The target is the DUF5678 domain-containing protein from Acidobacteriota.

Target sequence: MATLEQIINEARALTPAERRRLHQVLERELEQPAPAKESKPAYPTHEQERAWLEAHRDEYLGEWVALDGDRLLAHGPDARKVYEAARAKGVEAPFVERVQPKVDAFMGGWL

Starting binder, a nanobody numbered sequentially from its first residue: DVQLVESGGGLVQAGGSLGLSCAASGTISSNAFMGWYRQAPGKQREMVATSLDARYINYADSAKGRFTISRDNAKNTVYLQMNSLKPEDTAVYYCNYWRLRGGYGPDDYWGQGTQVTVSS

The two are predicted to dock like this:
Amino acid sequence: MATLEQIINEARALTPAERRRLHQVLERELEQPAPAKESKPAYPTHEQERAWLEAHRDEYLGEWVALDGDRLLAHGPDARKVYEAARAKGVEAPFVERVQPKVDAFMGGWL
Amino acid sequence: DVQLVESGGGLVQAGGSLGLSCAASGTISSNAFMGWYRQAPGKQREMVATSLDARYINYADSAKGRFTISRDNAKNTVYLQMNSLKPEDTAVYYCNYWRLRGGYGPDDYWGQGTQVTVSS
Repeated sequence: MATLEQIINEARALTPAERRRLHQVLERELEQPAPAKESKPAYPTHEQERAWLEAHRDEYLGEWVALDGDRLLAHGPDARKVYEAARAKGVEAPFVERVQPKVDAFMGGWL
Repeated sequence: DVQLVESGGGLVQAGGSLGLSCAASGTISSNAFMGWYRQAPGKQREMVATSLDARYINYADSAKGRFTISRDNAKNTVYLQMNSLKPEDTAVYYCNYWRLRGGYGPDDYWGQGTQVTVSS
């Protein structure tokens, strides 16, 4: 599999027209699929979802959760089912994560 | 795009074993689930086993203890070892590649399927 550095070097060997085409393709893939919507940050911070995870970690440890802000939409052992259940509630882009054990600097200090 | 090619299906007697494999090609992400689903005639397709990596494996209740999913990320290949097969395991088995992409919806690719038939 080619490394990023190898890909970059090969791109530099392209003609100017080919590089412009490559740039347009990459730019399109980095953009949102629905750019006609509101103007908002390209990458949501998910502050509410992360706060929810901190507050509920022990309750759902080892499961997948789907969140919309501070609202739990679905949970379970199968990420696909959790995602699909959240979509069925009308949330187009739910925040889906596996609930993992907390890694704490205090606990890590005695390791 | 992702292409998936299954192999290993066939006819086996109850109590027997089969190993399935699925080779993935194209633009493959290390953060994608790969796994196996099956569909018996007249039934909905159901999950059998999925893996994100070696630590995140999920089995259907019907597969636990009998089936083992494994994954070779260097070869982009996922395997399903099926032991103690029963006639109710008869189905078309499909390989799946599923990846969440944030606000763009998931990448969701399927193989053509391989027939597994377990005779009594």

Every structure and every change in binding described here comes from computation; nothing was measured at the bench.

## Step 1: W98Q and L100T

We begin in CDR3 with two substitutions, W98Q and L100T. In the starting binder, Trp98 lies against the target's Ala79, Arg80 and Tyr83, and Leu100 rests on the target's Tyr83 and Val96. In this binder, the pair is predicted to reduce binding greatly, so the starting design stays the current lead. The model finds no trustworthy placement for the variant, so new contacts can't be read. Probably the two polar side chains are poor replacements for a large aromatic and a greasy one.

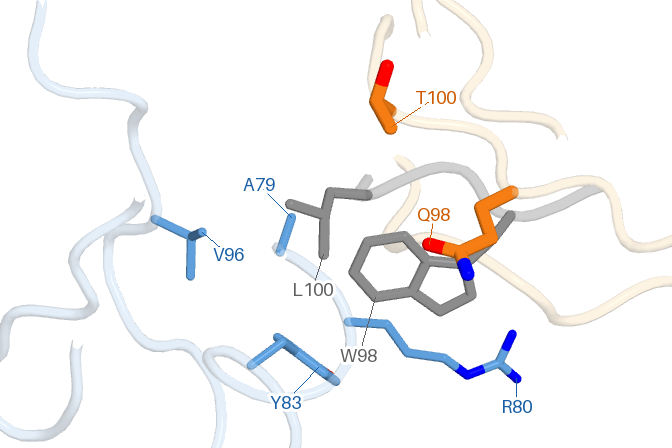
W98Q and L100T laid onto the earlier pose, with old side chains in gray, new ones in orange, and the target's Ala79, Arg80, Tyr83 and Val96 in blue. Throughout, dashed lines are the polar contacts of just the one model drawn; the text goes by what most predictions agree on, which may be fewer bonds.

## Step 2: L52V and D108L

Next come L52V in CDR2 and D108L in CDR3. Leu52 sits against the target's Trp64, while Asp108 forms a salt bridge with the target's Arg80. Here the pair is predicted to lower binding by a wide margin, and the starting design remains the current lead. Again the model can't settle on a pose. The likelier culprit is the lost negative charge opposite Arg80, though the two substitutions aren't separated.

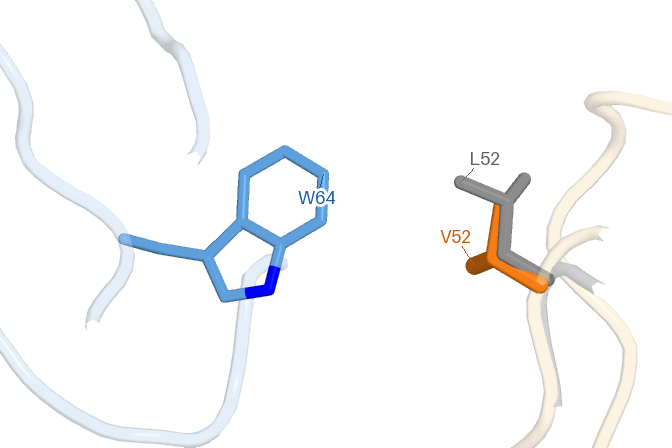
L52V laid onto the earlier pose, beside the target's Trp64.

## Step 3: F33I and Y104R

Now F33I in CDR1 and Y104R in CDR3. Phe33 covers the target's Trp64 and Ala79; Tyr104 has no lasting contact with the target. Together they are predicted to leave the binder's hold on the target tighter than the current lead's, so both are carried forward. Ile33 keeps Trp64 but gives up Ala79, and Arg104 still touches nothing. The whole pose shifts, though: the binder's Tyr37 now hydrogen-bonds to and lies against the target's Asp78, and its Met47 meets the target's Pro77. Those added contacts may explain the gain, but we can't say which substitution brings them.

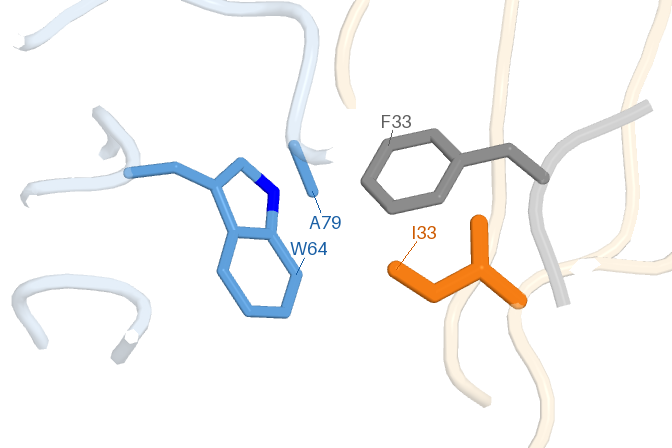
F33I near the target's Trp64 and Ala79.

## Step 4: I28V and T50L

Here we have I28V in CDR1 and T50L in CDR2. Ile28 has no settled contact, and Thr50 only grazes the target's Pro77. In this binder, the two together are predicted to reduce binding greatly, and the step 3 design stays the lead. No reliable pose comes back. With so little contact to lose, the old interface doesn't explain the size of the drop.

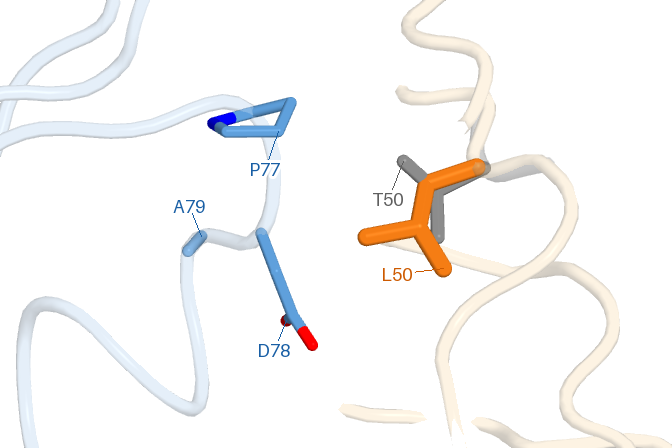
T50L laid onto the earlier pose, near the target's Pro77, Asp78 and Ala79.

## Step 5: Y56R and D108G

We move to Y56R in CDR2 and D108G in CDR3. Tyr56 lies across the target's Arg98 and Gln100; Asp108 holds its salt bridge to the target's Arg80. Here the pair is predicted to lower binding severely, so neither is kept. The model offers no dependable placement. Charge is a plausible reason on both sides: Arg56 would bring a positive charge toward Arg98, and Gly108 leaves Arg80 without its partner.

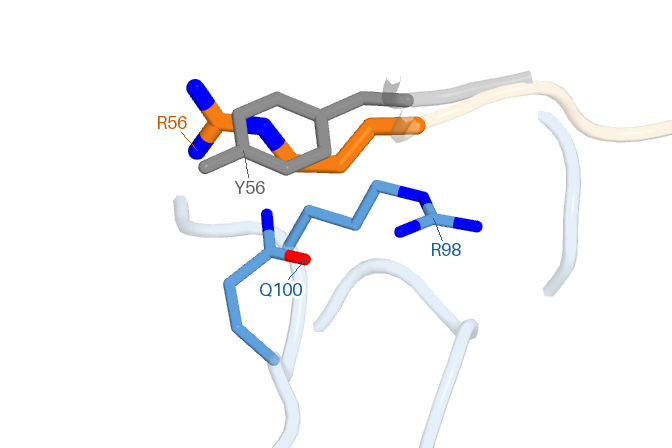
Y56R laid onto the earlier pose, with the target's Arg98 and Gln100.

## Step 6: T50F, N58F and D108N

Three substitutions this time: T50F and N58F in CDR2, and D108N in CDR3. Thr50 brushes the target's Pro77. Asn58 is much busier, with hydrogen bonds to the target's Trp64, Arg98 and the backbone of Gly62, plus contact with Pro77. Asp108 pairs with the target's Arg80. The trio is predicted to leave the hold far looser than the current lead's, and the lead is unchanged. The pose can't be trusted. Phe58 can't make a side-chain hydrogen bond and Asn108 carries no charge, so either loss could contribute.

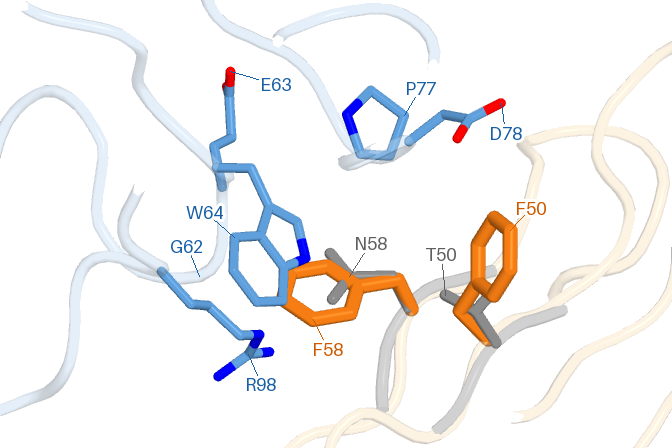
N58F and T50F laid onto the earlier pose, with the target's Gly62, Glu63, Trp64, Pro77, Asp78 and Arg98.

## Step 7: Y56N and W98M

Y56N and W98M each replace an aromatic residue. Tyr56 covers the target's Arg98 and Gln100, and Trp98 covers Ala79, Arg80 and Tyr83. In this binder, they are predicted to reduce binding greatly, and the lead stands. The model reaches no firm pose. Met98 is greasy but not aromatic, and Asn56 is smaller and polar, so lost aromatic surface is a reasonable suspicion.

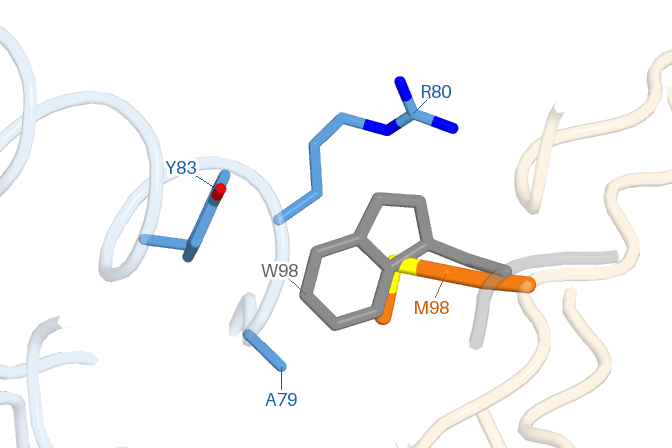
W98M laid onto the earlier pose, against the target's Ala79, Arg80 and Tyr83.

## Step 8: I33D, Y56F and L100A

Now I33D, Y56F and L100A. Ile33 rests on the target's Trp64, Tyr56 on Arg98 and Gln100, and Leu100 on Tyr83 and Val96. Here the three are predicted to lower binding by a large amount, so the lead stays put. No placement is convincing. A charged Asp33 facing Trp64 and a much smaller Ala100 both look unfavorable, but the step can't apportion blame.

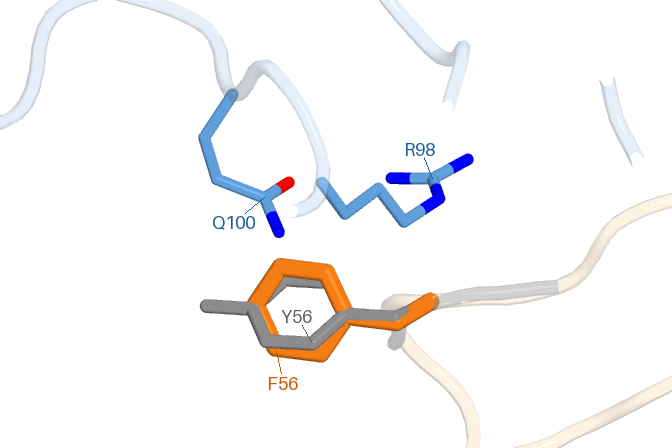
Y56F laid onto the earlier pose, with the target's Arg98 and Gln100.

## Step 9: S30Y and D108A

S30Y is in CDR1 and D108A in CDR3. Ser30 has no stable contact; Asp108 bridges to the target's Arg80. The pair is predicted to leave the hold much looser than the current lead's, and is dropped. The new pose is too uncertain to read. Losing the charge at 108 is the simplest explanation, with Tyr30's effect unknown.

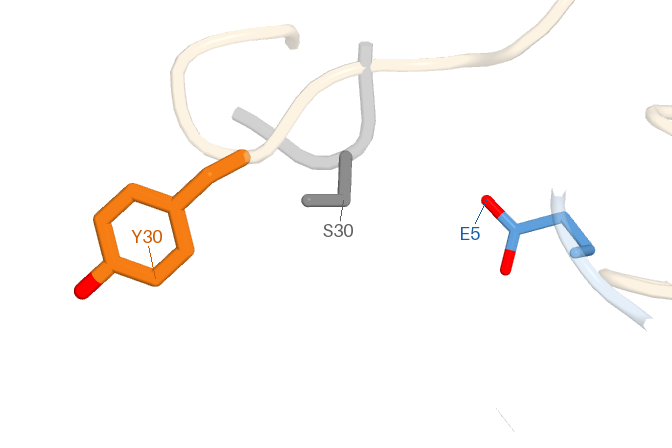
S30Y laid onto the earlier pose, near the target's Glu5.

## Step 10: I28V, D53S and Y59M

Here are I28V in CDR1, with D53S and Y59M in CDR2. Ile28 and Asp53 make no settled contact, and Tyr59 merely skims the target's Pro77. In this binder, the set is predicted to boost binding, and all three are carried forward. Val28, Ser53 and Met59 touch nothing steadily, and the binder's Asn96 even loses a hydrogen bond to the target's Arg80. The contacts don't explain the gain.

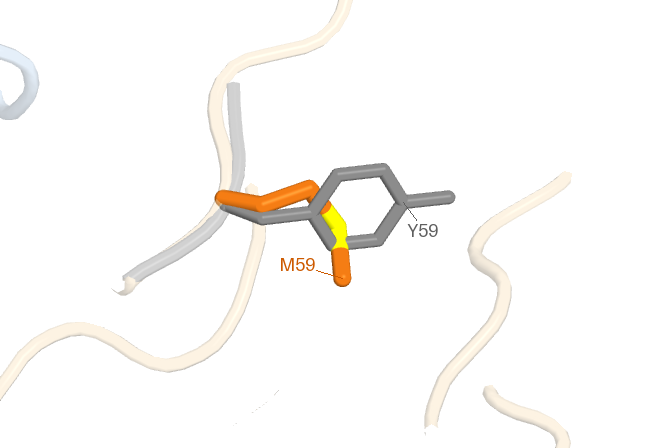
Y59M, with the old binder laid onto the new pose and no target residue close enough to draw.

## Step 11: Y56Q and W98I

We return to two familiar positions with Y56Q and W98I. Tyr56 still covers the target's Arg98 and Gln100, and Trp98 still covers Ala79, Arg80 and Tyr83. Here the pair is predicted to lower binding drastically, so the step 10 design remains the lead. The model gives no usable pose. Both substitutions remove an aromatic ring, which may matter more than greasiness alone, since Ile98 is greasy too.

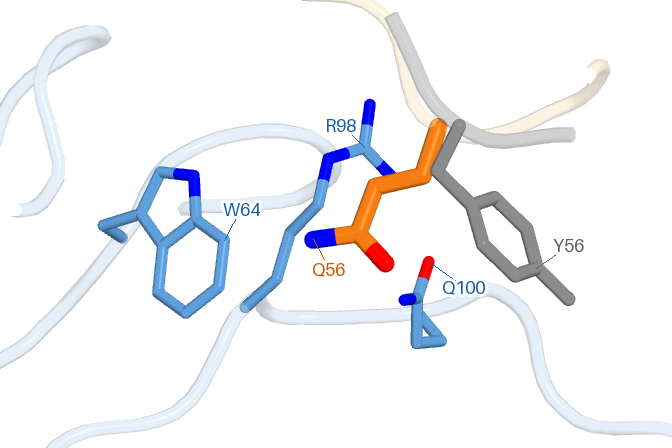
Y56Q laid onto the earlier pose, with the target's Trp64, Arg98 and Gln100.

## Step 12: R104I and P106M

Both are in CDR3: R104I and P106M. Arg104 has no steady partner, and Pro106 sits against the target's Tyr83. The pair is predicted to leave the hold far looser than the current lead's, and neither is kept. This time the pose is readable. Met106 still meets Tyr83, and Asn96 regains its hydrogen bond to Arg80, but the binder shifts: Tyr37 loses the target's Asp78 and Met47 loses Pro77. Those losses may outweigh the regained bond.

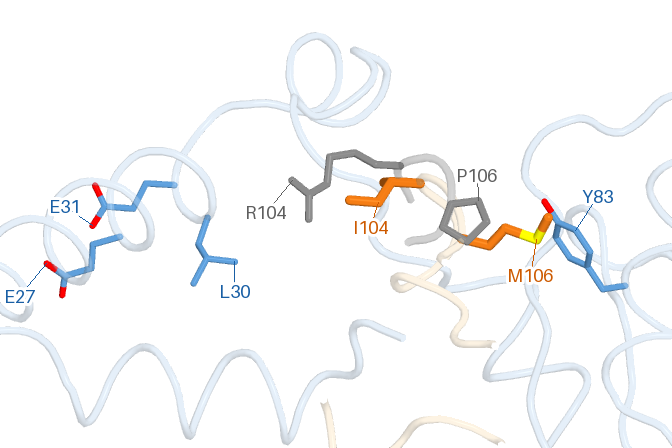
P106M and R104I, with the target's Glu27, Leu30, Glu31 and Tyr83.

## Step 13: L52K and R55N

In CDR2, we try L52K and R55N. Leu52 lies on the target's Trp64; Arg55 has no stable contact. In this binder, the two are predicted to boost binding, and both are carried forward. Lys52 now only grazes Trp64, but the backbone of Asn55 hydrogen-bonds to the target's Arg98 and Gln100. Tyr56 also reaches Trp64, and Asn58 gains a hydrogen bond to the backbone of Pro77. The added contacts plausibly repay what Leu52 gave up.

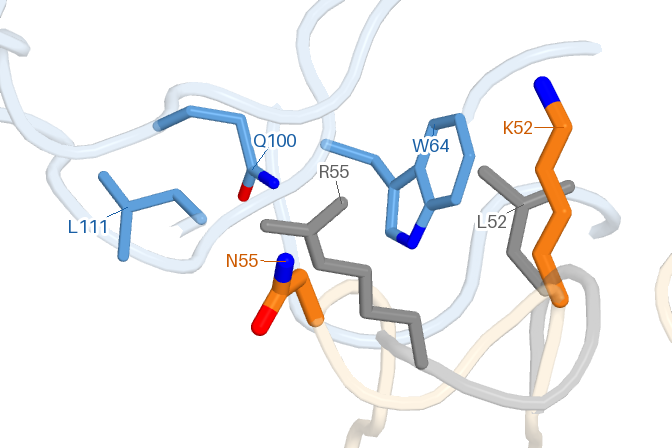
R55N and L52K, with the old binder laid onto the new pose, near the target's Trp64, Gln100 and Leu111.

## Step 14: Y56R and G105Y

Y56R returns, now with G105Y in CDR3. Tyr56 covers the target's Trp64, Arg98 and Gln100, and Gly105 lightly touches Tyr83. Here the pair is predicted to lower binding greatly, so the step 13 design stays the lead. No sound pose emerges. As before, a positive charge near Arg98 is a likely problem, while the bulk of Tyr105 is a second possibility.

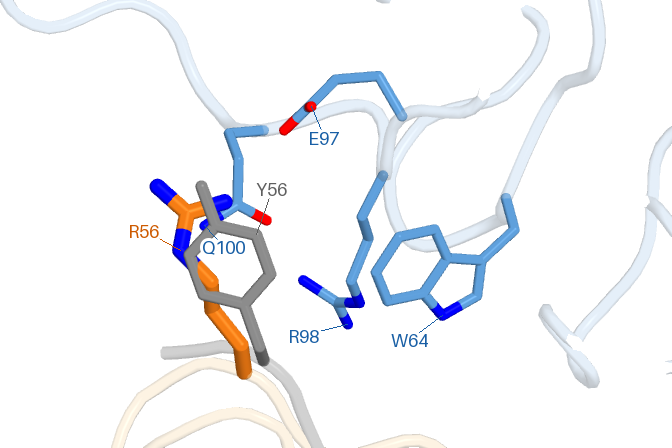
Y56R laid onto the earlier pose, with the target's Trp64, Glu97, Arg98 and Gln100.

## Step 15: Y56F and L100S

Y56F comes with L100S. Tyr56 has the same three target neighbors, and Leu100 rests on the target's Tyr83 and Val96. The pair is predicted to leave the hold far looser than the current lead's, and it is set aside. The pose is unreliable. Phe56 keeps the ring, so the small, polar Ser100 is perhaps the easier suspect, but the missing hydroxyl at 56 isn't cleared.

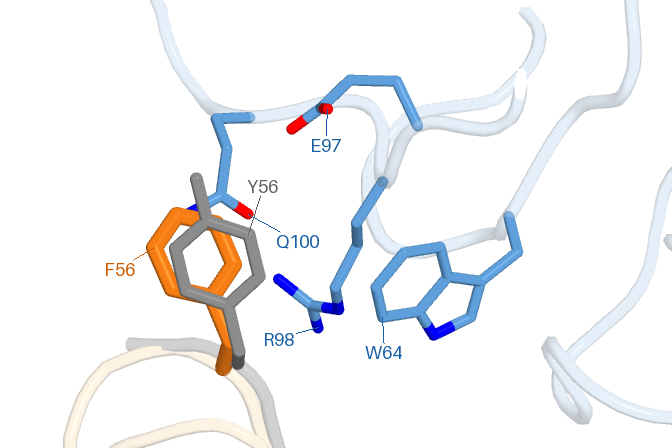
Y56F laid onto the earlier pose, with the target's Trp64, Glu97, Arg98 and Gln100.

## Step 16: N55D and G105V

Now N55D and G105V. Asn55 makes backbone hydrogen bonds to the target's Arg98 and Gln100; Gly105 lightly touches Tyr83. In this binder, the pair is predicted to reduce binding, and the lead is unchanged. Asp55 only skims Arg98, and Val105 still just grazes Tyr83. In the shifted pose, Tyr37 and Asn96 hydrogen-bond to Arg80 and Tyr56 to the backbone of Pro77, but Tyr37 leaves Asp78 and Met47 leaves Pro77. The lost contacts, including the backbone bonds at 55, may cost more than the new ones return.

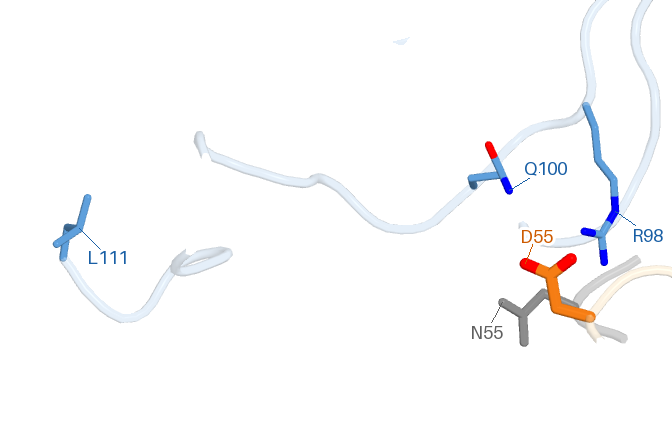
N55D, with the target's Arg98, Gln100 and Leu111.

## Step 17: I33F, N55G and N58D

Three together: I33F, N55G and N58D. Ile33 rests on the target's Trp64. Asn55 has its backbone bonds to Arg98 and Gln100. Asn58 hydrogen-bonds to Trp64, Arg98 and the backbones of Gly62 and Pro77, and also touches Pro77. Here the trio is predicted to lower binding severely, so none is kept. Phe33 recovers Ala79 alongside Trp64, and Asn96 bonds to Arg80. But Gly55 holds nothing, Asp58 sits near the like-charged Asp78, and the Tyr37 and Met47 contacts disappear. Repulsion at 58 is a fair inference, not an isolated cause.

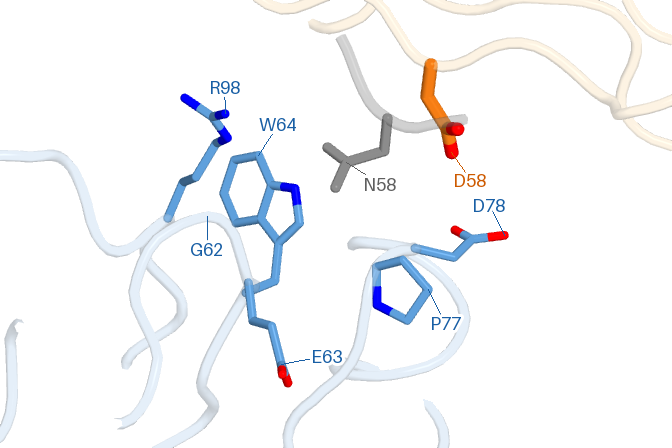
N58D, with the target's Gly62, Glu63, Trp64, Pro77, Asp78 and Arg98.

## Step 18: N55R and R104Y

N55R and R104Y each restore the starting residue. Asn55 has its backbone bonds to the target's Arg98 and Gln100; Arg104 has no steady contact. The pair is predicted to leave the hold looser than the current lead's, and the lead stays. Arg55 forms a salt bridge with the target's Asp104, and Lys52 settles on Trp64. In exchange, the backbone bonds at 55 vanish, Tyr56 leaves Trp64, and Asn58 loses the backbone of Pro77. One new charge pair may not cover those losses.

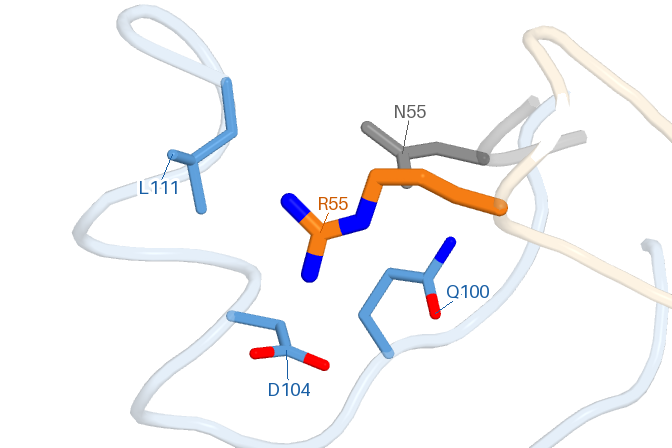
N55R, with the target's Gln100, Asp104 and Leu111.

## Step 19: Y56M, L100I and D108A

Y56M, L100I and D108A come together. Tyr56 covers the target's Trp64, Arg98 and Gln100, and Leu100 covers Tyr83 and Val96. Asp108 touches and bridges to Arg80, despite the like-charged Glu84 nearby. In this binder, the three are predicted to reduce binding greatly, and they are not kept. No pose can be trusted. Ile100 is still greasy, so the lost ring at 56 and lost charge at 108 are the stronger suspects.

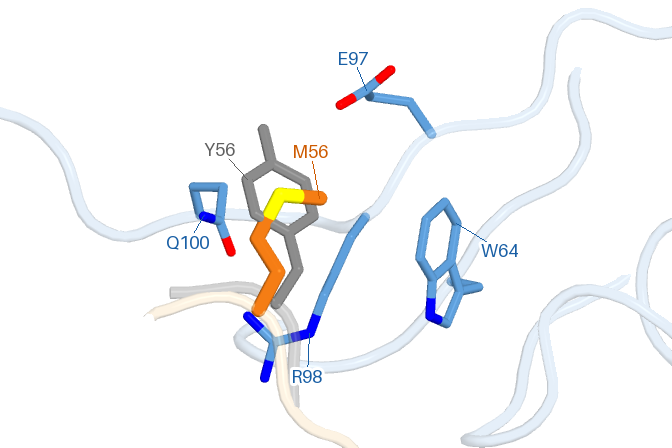
Y56M laid onto the earlier pose, with the target's Trp64, Glu97, Arg98 and Gln100.

## Where the lead ends up

The overall best is the step 13 design, predicted to bind far better than the start. It carries I28V, F33I, L52K, D53S, R55N, Y59M and Y104R.

Final binder sequence: DVQLVESGGGLVQAGGSLGLSCAASGTVSSNAIMGWYRQAPGKQREMVATSKSANYINMADSAKGRFTISRDNAKNTVYLQMNSLKPEDTAVYYCNYWRLRGGRGPDDYWGQGTQVTVSS

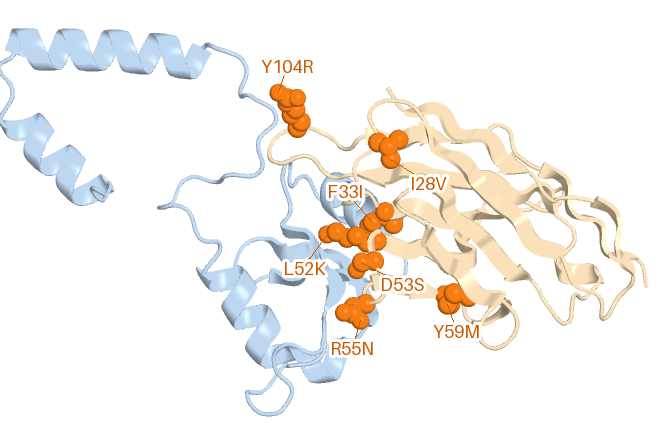
The whole final complex, with the target in pale blue, the binder in pale orange, and side chains that differ from the start as orange spheres.

## What this target wants from a binder

The predictions favor a broad aromatic at 98, over the target's Ala79, Arg80 and Tyr83; Gln, Met and Ile all appear in failed sets. They favor Leu at 100, against Tyr83 and Val96, and a negative charge at 108, facing Arg80. Tyr suits position 56, beside Trp64, Arg98 and Gln100. Every substitution at these four positions came with others, so their individual costs remain uncertain.

Asn at 58 fits a polar patch; Phe loses the hydrogen bonding, and Asp lands near Asp78. At 55, Asn goes with useful backbone bonds to Arg98 and Gln100, which the Asp, Gly and Arg variants lack. At 33, a greasy residue facing Trp64 seems sensible, with Ile in the lead and Asp in a failed set. Tyr37 and Met47 are worth preserving for their contacts with Asp78 and Pro77.

Some contacts look negotiable. Leu52 gives way to Lys in a step that improves, and Asn96's bond to Arg80 is absent from the best design. Residues without contacts can still accompany gains, as in step 10, for reasons the interface doesn't show.

What the predictions advise against is removing the charge at 108, adding positive charge at 56 or negative charge at 58, and trimming the greasy and aromatic side chains at 98 and 100. Bulk at 50 or 105 deserves caution too, though no step tests either alone.